The target is a Tir chaperone protein (CesT) family protein from Sphingomonadales.

Target sequence: MFPRIREITDAFGGRLRVSVEEHPSGALIVVERPDLGGRPRILLDGYGVDVLAGYIMSARLSVPQGLPDEHVDGMFATRFRLDLDPSAALVLSQEGAASLEIAAPFWDRLYAELCIVAAHARELTRRAEARIH

Starting nanobody (VHH), numbered sequentially along the chain: EVQLVESGGGLVQPGRSLTLSCAASGFTVRYKLMGWYRQAPGKQRELVALISYELTYYADSVKGRFTISRDNAKNSIYLQMNSLRPEDTALYYCAKVNFLPDDPDEVKVDYWGQGTQVTVSS

In silico complex, binder last:
Amino acid sequence: MFPRIREITDAFGGRLRVSVEEHPSGALIVVERPDLGGRPRILLDGYGVDVLAGYIMSARLSVPQGLPDEHVDGMFATRFRLDLDPSAALVLSQEGAASLEIAAPFWDRLYAELCIVAAHARELTRRAEARIH
Amino acid sequence: EVQLVESGGGLVQPGRSLTLSCAASGFTVRYKLMGWYRQAPGKQRELVALISYELTYYADSVKGRFTISRDNAKNSIYLQMNSLRPEDTALYYCAKVNFLPDDPDEVKVDYWGQGTQVTVSS
């Protein structure tokens, strides 16, 4: 059984949590910083997770030249941005929610977790579709 | 400029079928959360069907009779309406929507179509 909550820590005590939840319209993936005040979080569907994973891969290859913003418009309208100053970080934002910063030390492990989570999200979506109610 | 253009409405007898089409421009429908809504005279606009990345949802009143689908090559969504009843008479709207991050059971409509009339009567 795959755990529904996964957590990544960096060398400086930063924490990034990825969790998967069921929703009538498909699995939700929650990405949050439980180590920060207000515990900022972003909600994604499986499509949004795939786009984020691709954006991380592009960001790793594009520092220092930068990347254009990515706009993901599945279940939740979301913007991904690469911020290079003072150091490389991804900024994820959704209208009506807090922004989430993901510093470069998290990227490799987050990418791996997102690939695993995308597969799990497809399984949860398949189970939801099989339910009568 | 975003546009949603519905077509395929008309007057039909009870028990017959219709297919509504919604052609989108200004964005691609692939992966988007799209829906059909309807408004009968004197009533509030109500959700009929949603199509998300991998799932479909239907109002109880239309389950088993209506089917929402997506054609990415034509940048369109459809509503197949079978076994039509007089109660299905309404102006039908295509919509592009999102769920709200703070309340993921709530829907925000980003764009509406102009609507296509469906009338079911003898």
């Amino acid at each position: 059984m795959f755990p529904r909550i996964r957590e990544i820590t960096d060398a400086f005590g930063g924490r990034l949590r990825v969790s998967v939840e069921e929703h009538p319209s498909g699995a939700l993936i929650v990405v949050e910083r439980p180590d920060l005040g207000g515990r900022p979080r972003i909600l994604l569907d499986g499509y949004g997770v795939d786009v984020l994973a691709g954006y991380i891969m592009s960001a790793r290859l594009s520092v220092p030249q930068g990347l254009p913003d990515e706009h993901v418009d599945g279940m939740f309208a979301t913007r991904f941005r690469l911020d290079l100053d003072p150091s490389a970080a991804l900024v994820l934002s959704q209208e009506g929610a807090a922004s989430l910063e993901i510093a470069a030390p998290f990227w490799d492990r987050l990418y791996a977790e997102l690939c695993i989570v995308a597969a799990h999200a497809r399984e949860l979506t398949r189970r939801a579709e099989a339910r009568i109610h | 400029e975003v546009q949603l253009v519905e077509s395929g409405g008309g007057l039909v007898q009870p028990g017959r079928s219709l297919t509504l089409s919604c052609a989108a421009s200004g964005f691609t429908v692939r992966y988007k959360l799209m829906g059909w809504y309807r408004q009968a005279p004197g009533k509030q606009r109500e959700l009929v069907a949603l199509i998300s990345y991998e799932l479909t949802y239907y109002a109880d009143s239309v389950k088993g009779r209506f089917t929402i689908s997506r054609d990415n090559a034509k940048n369109s969504i459809y509503l197949q309406m079978n076994s039509l009843r007089p109660e299905d008479t309404a102006l039908y709207y295509c919509a592009k929507v999102n769920f709200l991050p703070d309340d993921p059971d709530e829907v925000k409509v980003d764009y509406w179509g102009q609507g296509t009339q469906v009338t079911v009567s003898s």

Every structure here, and every verdict on whether a substitution strengthens, weakens or preserves binding, is computed rather than measured.

## Mutant P101I

P101, in the binder's CDR3 loop, rests against target residues F76, Q94 and A97. What happens when isoleucine takes its place?

The result is a large predicted loss, and the starting design remains the baseline. The mutant cannot be placed reliably on the target, so its contacts are unknown. Proline restricts the backbone and may hold this loop in a shape that fits.

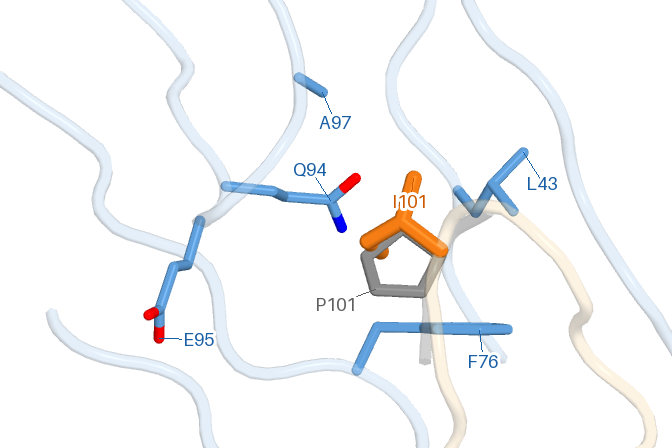
P101I, with the old side chain in gray, the new one in orange, and target residues including F76, Q94 and A97 in blue. Only one of the repeated predictions is pictured each time, with dashes for its possible hydrogen bonds; the text follows the consensus of the predictions, so the two can differ.

## Mutant L33F

In CDR1, L33 touches the target's M75. Does a larger hydrophobic side chain, phenylalanine, suit that methionine?

L33F is predicted to bind far worse and is dropped. No dependable model of the complex emerges, but a rigid ring may need more room than the leucine's site offers.

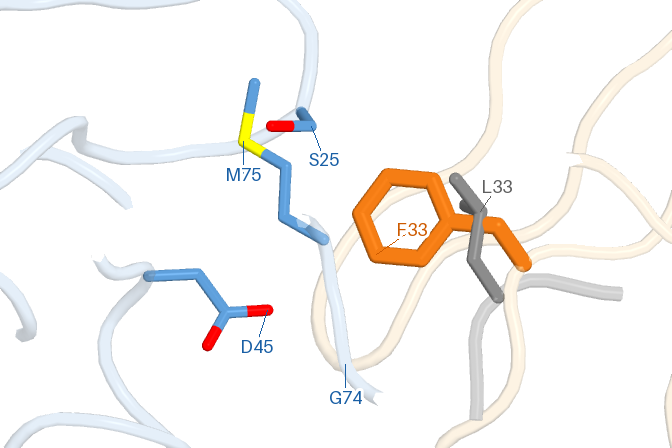
L33F beside target residues S25, D45, G74 and M75.

## Mutant Y53F

Y53 of CDR2 lies against the target's G46 and Y47. Does it matter if Y53F keeps the ring and removes the hydroxyl?

The modelled interface deteriorates sharply, so tyrosine stays. The mutant has no trustworthy bound arrangement. The hydroxyl may serve a polar role, although the tyrosine's contacts do not show one.

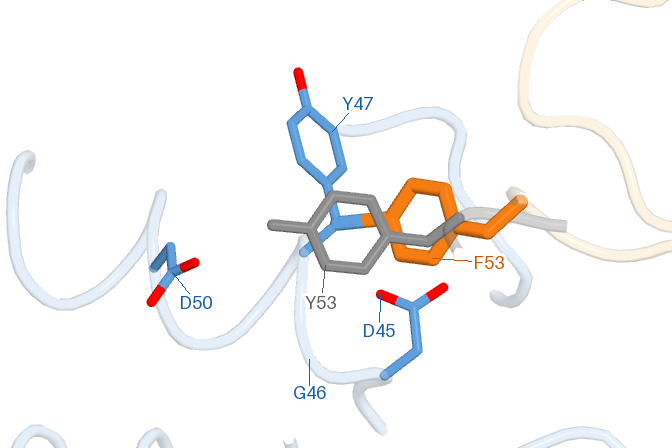
Y53F with target residues D45, G46, Y47 and D50.

## Mutant S52T

Next door, the binder's S52 hydrogen-bonds to the backbone of target S25. Can threonine, which also has a hydroxyl, stand in?

A large predicted loss rules out S52T, and how it would sit on the target is uncertain. The added methyl group may crowd the site or turn the hydroxyl away from its partner.

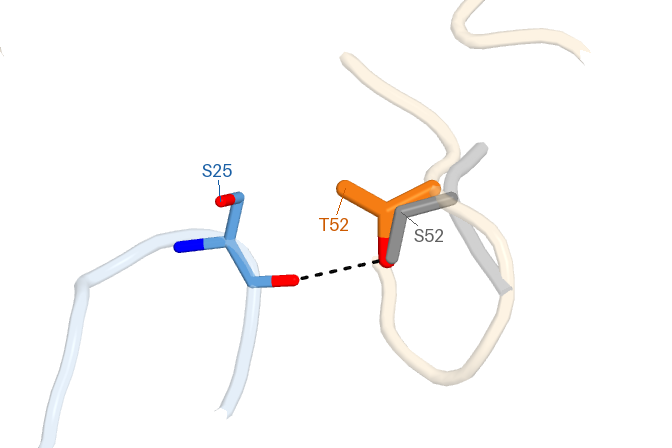
S52T next to the target's S25.

## Mutant N98L

N98 in CDR3 hydrogen-bonds to the target's D73 and to the backbone of G74. How does leucine, similar in size but nonpolar, fare?

It is predicted to bind far worse, and the baseline stands. No convincing complex is found. Leucine's side chain cannot form either hydrogen bond, which probably contributes to the loss.

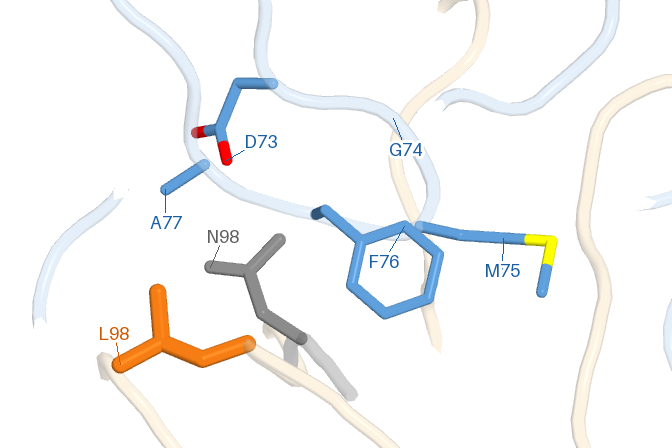
N98L laid onto the earlier design's pose, with target residues D73 through A77.

## Mutant D105F

D105 in CDR3 only grazes the target's H23. What comes of trading its negative charge for a phenylalanine ring?

The modelled interface improves, and D105F joins the baseline. F105 settles against target H23 and P24, whose rings plausibly suit an aromatic partner better than a carboxylate. Elsewhere, the binder's E54 gains contact with target G26 and a hydrogen bond to the backbone of A27, while P101 loses touch with target F76.

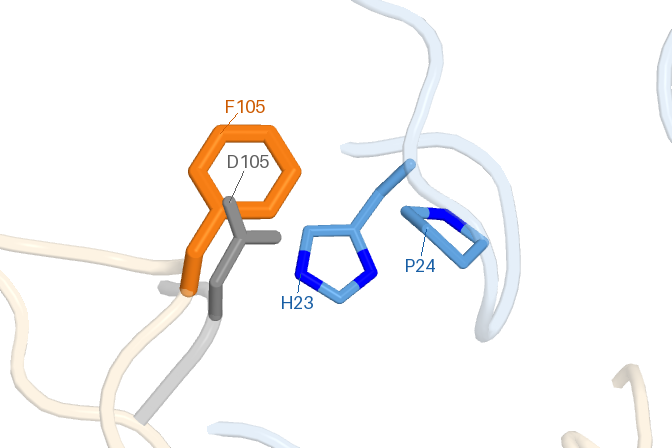
D105F with target residues H23 and P24.

## Mutant L55F

L55 of CDR2 sits among the target's S25, G26, T125 and E129. Is phenylalanine a match for these surroundings?

The predicted loss is large, and leucine is retained. With no reliable placement to inspect, the reason is tentative: the broader ring may not fit between these two stretches of the target.

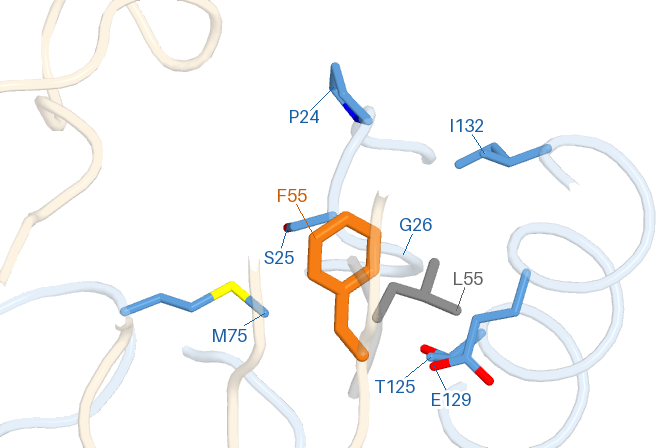
L55F among target residues including S25, G26, T125 and E129.

## Mutant F99L

F99 in CDR3 contacts target H23, S25, M75 and F76, and shares a backbone-to-backbone hydrogen bond with M75. What does leucine do here?

F99L is predicted to bind worse and is set aside. It keeps the backbone bond and the contacts with M75 and F76 but gives up H23 and S25, suggesting that the ring is needed to span both target loops. The binder's P101 regains target F76, while N98 loses its bond to target G74.

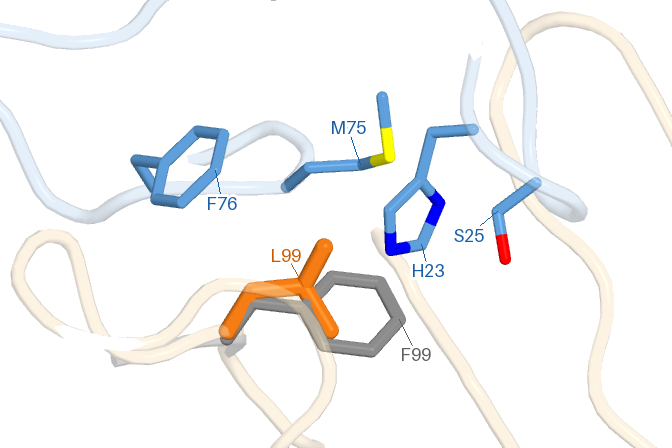
F99L with target residues H23, S25, M75 and F76.

## Mutant Y57S

Y57 of CDR2 leans on the target's P24. What if it shrinks to serine?

The predicted gain is large, and Y57S is carried forward with D105F. In this model serine only brushes target P24 and S25, so new contacts do not explain the gain. Perhaps the bulky tyrosine hinders the seating of the rest of the loop.

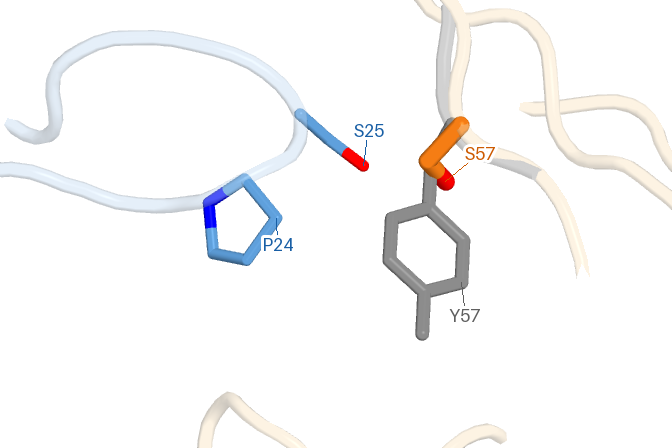
Y57S near target residues P24 and S25.

## Mutant P101F

In the current baseline, P101 touches target Q94 and A97, and its backbone hydrogen-bonds to target R41. Would an aromatic ring serve at this CDR3 position?

The modelled interface deteriorates severely, so proline stays. No credible bound structure results. Since isoleucine also fares badly, proline's compact shape and constrained backbone probably matter more than hydrophobic bulk.

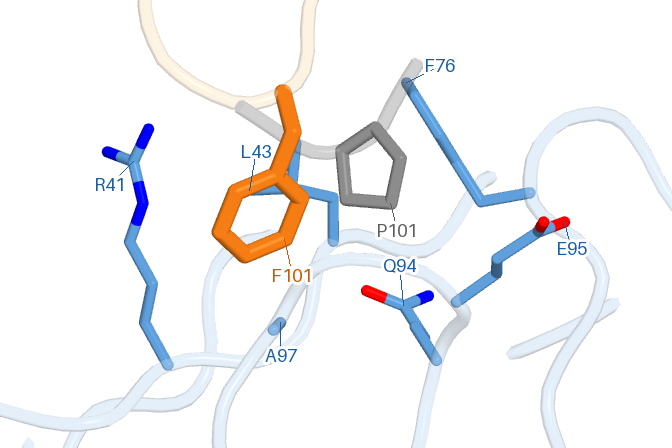
P101F with target residues including R41, F76, Q94 and A97.

## Mutant V97G

V97 in CDR3 makes only glancing contact with target G74. What follows when glycine removes its side chain?

The mutant is predicted to bind better and becomes the baseline. G97 itself still hardly meets G74, but contacts shift around it. The binder's S52 now lies against target M75 instead of S25, and N98 reaches target F76. Meanwhile L33 leaves target M75, and K108 loses its salt bridge to target E95. Glycine's flexibility may let neighbouring residues settle more favorably.

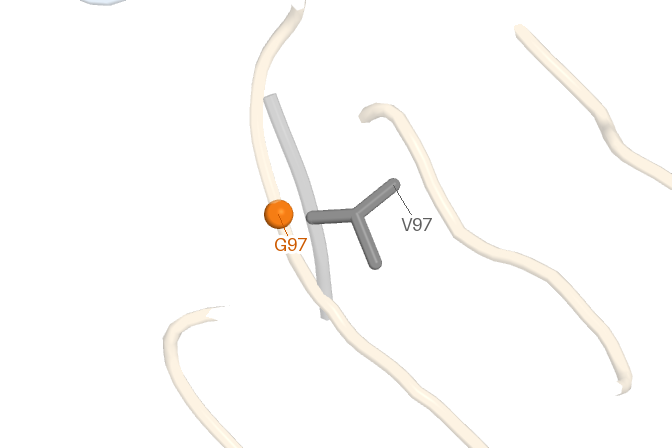
V97G, with no target residue close enough to be drawn.

## Mutant T56V

T56 of CDR2 just skims the target's P24. Does valine, with a methyl in place of the hydroxyl, make a difference?

Predicted binding is about the same, and the baseline keeps threonine. Valine has only faint contact with target P24 and I132, so the position is probably too peripheral for this swap to count.

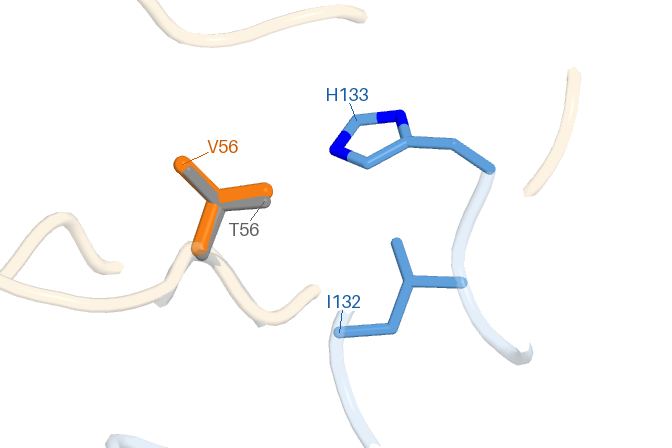
T56V with target residues I132 and H133.

## Mutant N98Y

The binder's N98 now touches target F76 and A77 as well as bonding to D73 and G74. How does tyrosine, a longer hydrogen-bonding residue, compare?

It brings a predicted loss and is not kept. Y98 contacts target A77 and E95 and hydrogen-bonds to the latter. The binder's L100 and K108 also engage E95, while F99 slips off target S25. The new interactions apparently cannot replace the bonds to D73 and G74.

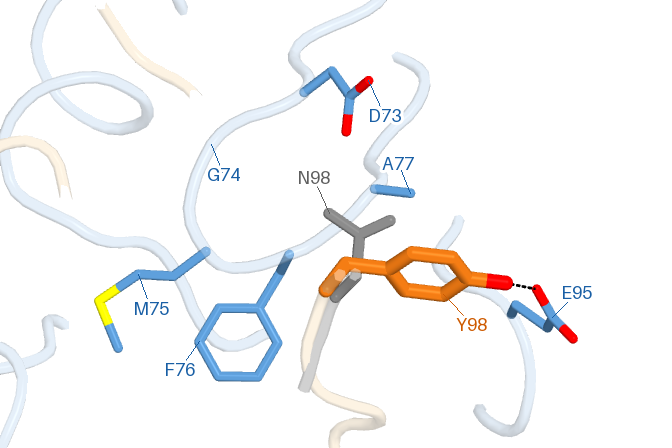
N98Y with target residues D73 through A77 and E95.

## Mutant D102F

D102 in CDR3 lies at the fringe of target R41 and G96. What does an aspartate-to-phenylalanine substitution do here?

The modelled interface holds steady, and the baseline is unchanged. F102 stays just as marginal to both residues. Unlike F105, this ring seems to find no surface to rest on.

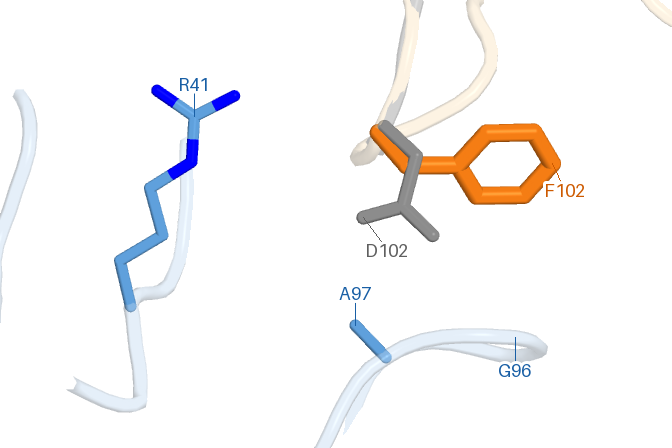
D102F near target residues R41, G96 and A97.

## Mutant L55G

The binder's L55 now contacts target S25, G26, T125, A128 and E129. What is the effect of cutting it back to glycine?

There is no appreciable predicted change, and leucine stays. G55 retains only a light touch on S25. The binder's S57 gains a hydrogen bond to target S25 and E54 meets target G46, though E54 loses its bond to target A27 and P101 leaves target A97. These shifts may balance out. Taken with L55F, this suggests that excess bulk matters more here than lost contact.

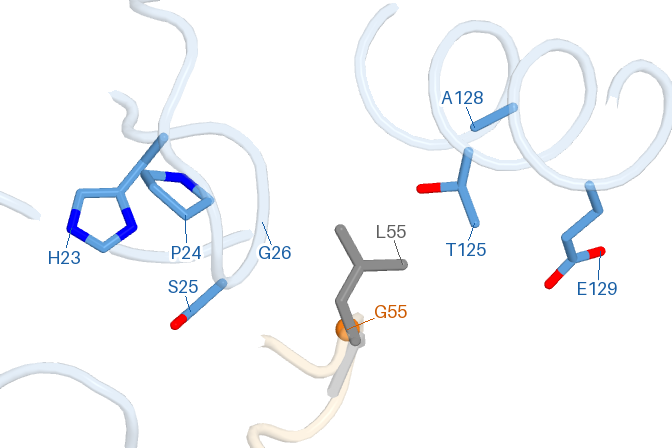
L55G with target residues including S25, G26, T125, A128 and E129.

## Mutant N98E

Can glutamate, polar and negatively charged, take over from N98, whose amide bonds to target D73 and G74?

N98E is predicted to bind worse and is discarded. Both hydrogen bonds vanish, along with the contacts to target F76 and A77, and the new carboxylate sits near D73, where repulsion is likely. The salt bridge from K108 to target E95 returns but apparently does not compensate.

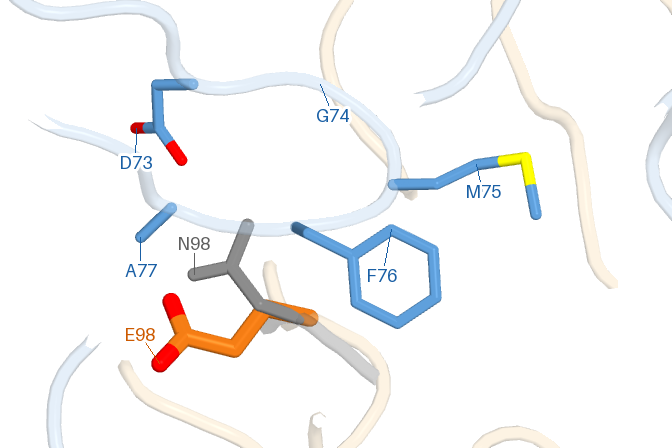
N98E beside target residues D73 through A77.

## Mutant N98T

What about threonine, small, polar and uncharged, in place of N98 and its bonds to target D73 and G74?

The modelled interface deteriorates, so asparagine remains. T98 rests against target M75, F76 and A77 but makes neither bond. The binder's D110 comes near the like-charged target D73, Y53 parts from target Y47, and E54 loses its bond to target A27. Across all the substitutions at position 98, the likeliest common cause is the loss of asparagine's hydrogen bonds.

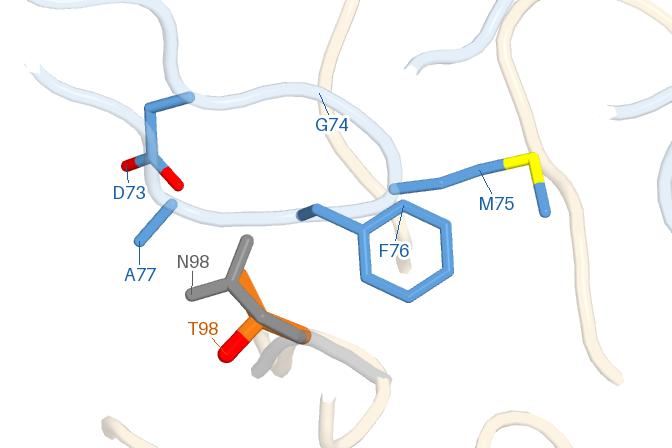
N98T beside target residues D73 through A77.

## The resulting design

The best design combines D105F, Y57S and V97G, and is predicted to bind far better than the start, with a confidently modelled interface.

Final sequence: EVQLVESGGGLVQPGRSLTLSCAASGFTVRYKLMGWYRQAPGKQRELVALISYELTSYADSVKGRFTISRDNAKNSIYLQMNSLRPEDTALYYCAKGNFLPDDPFEVKVDYWGQGTQVTVSS

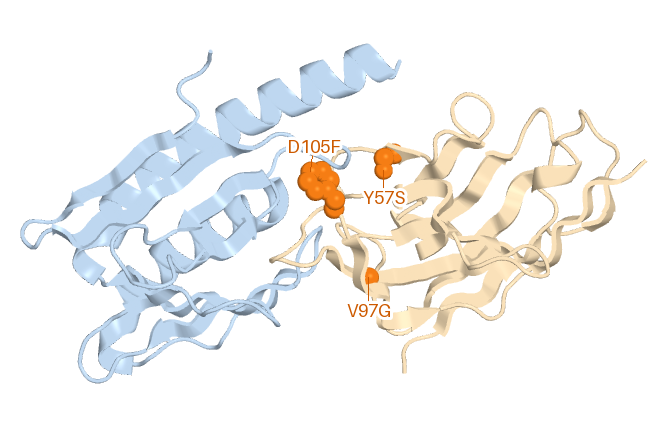
The whole final complex, with the target in pale blue, the binder in pale orange and the side chains that differ from the start as orange spheres.

The predictions favor a CDR3 that grips the target's D73 to A77 stretch and reaches across to H23 and P24. That calls for asparagine at 98 to hydrogen-bond with D73 and G74, phenylalanine at 99 to bridge the two target loops, proline at 101, and an aromatic ring at 105. Glycine at 97 seems to help indirectly.

In CDR2, they favor serine at 52 against the backbone of target S25, tyrosine at 53 against target Y47, and a small residue such as serine at 57. Binder positions 56 and 102 tolerate the substitutions tried, and 55 can do without its side chain.

The models argue against phenylalanine at binder positions 33 and 55, large hydrophobic replacements for P101, and a negative charge beside target D73. Even conservative swaps deserve care, since S52T and Y53F each bring a large predicted loss.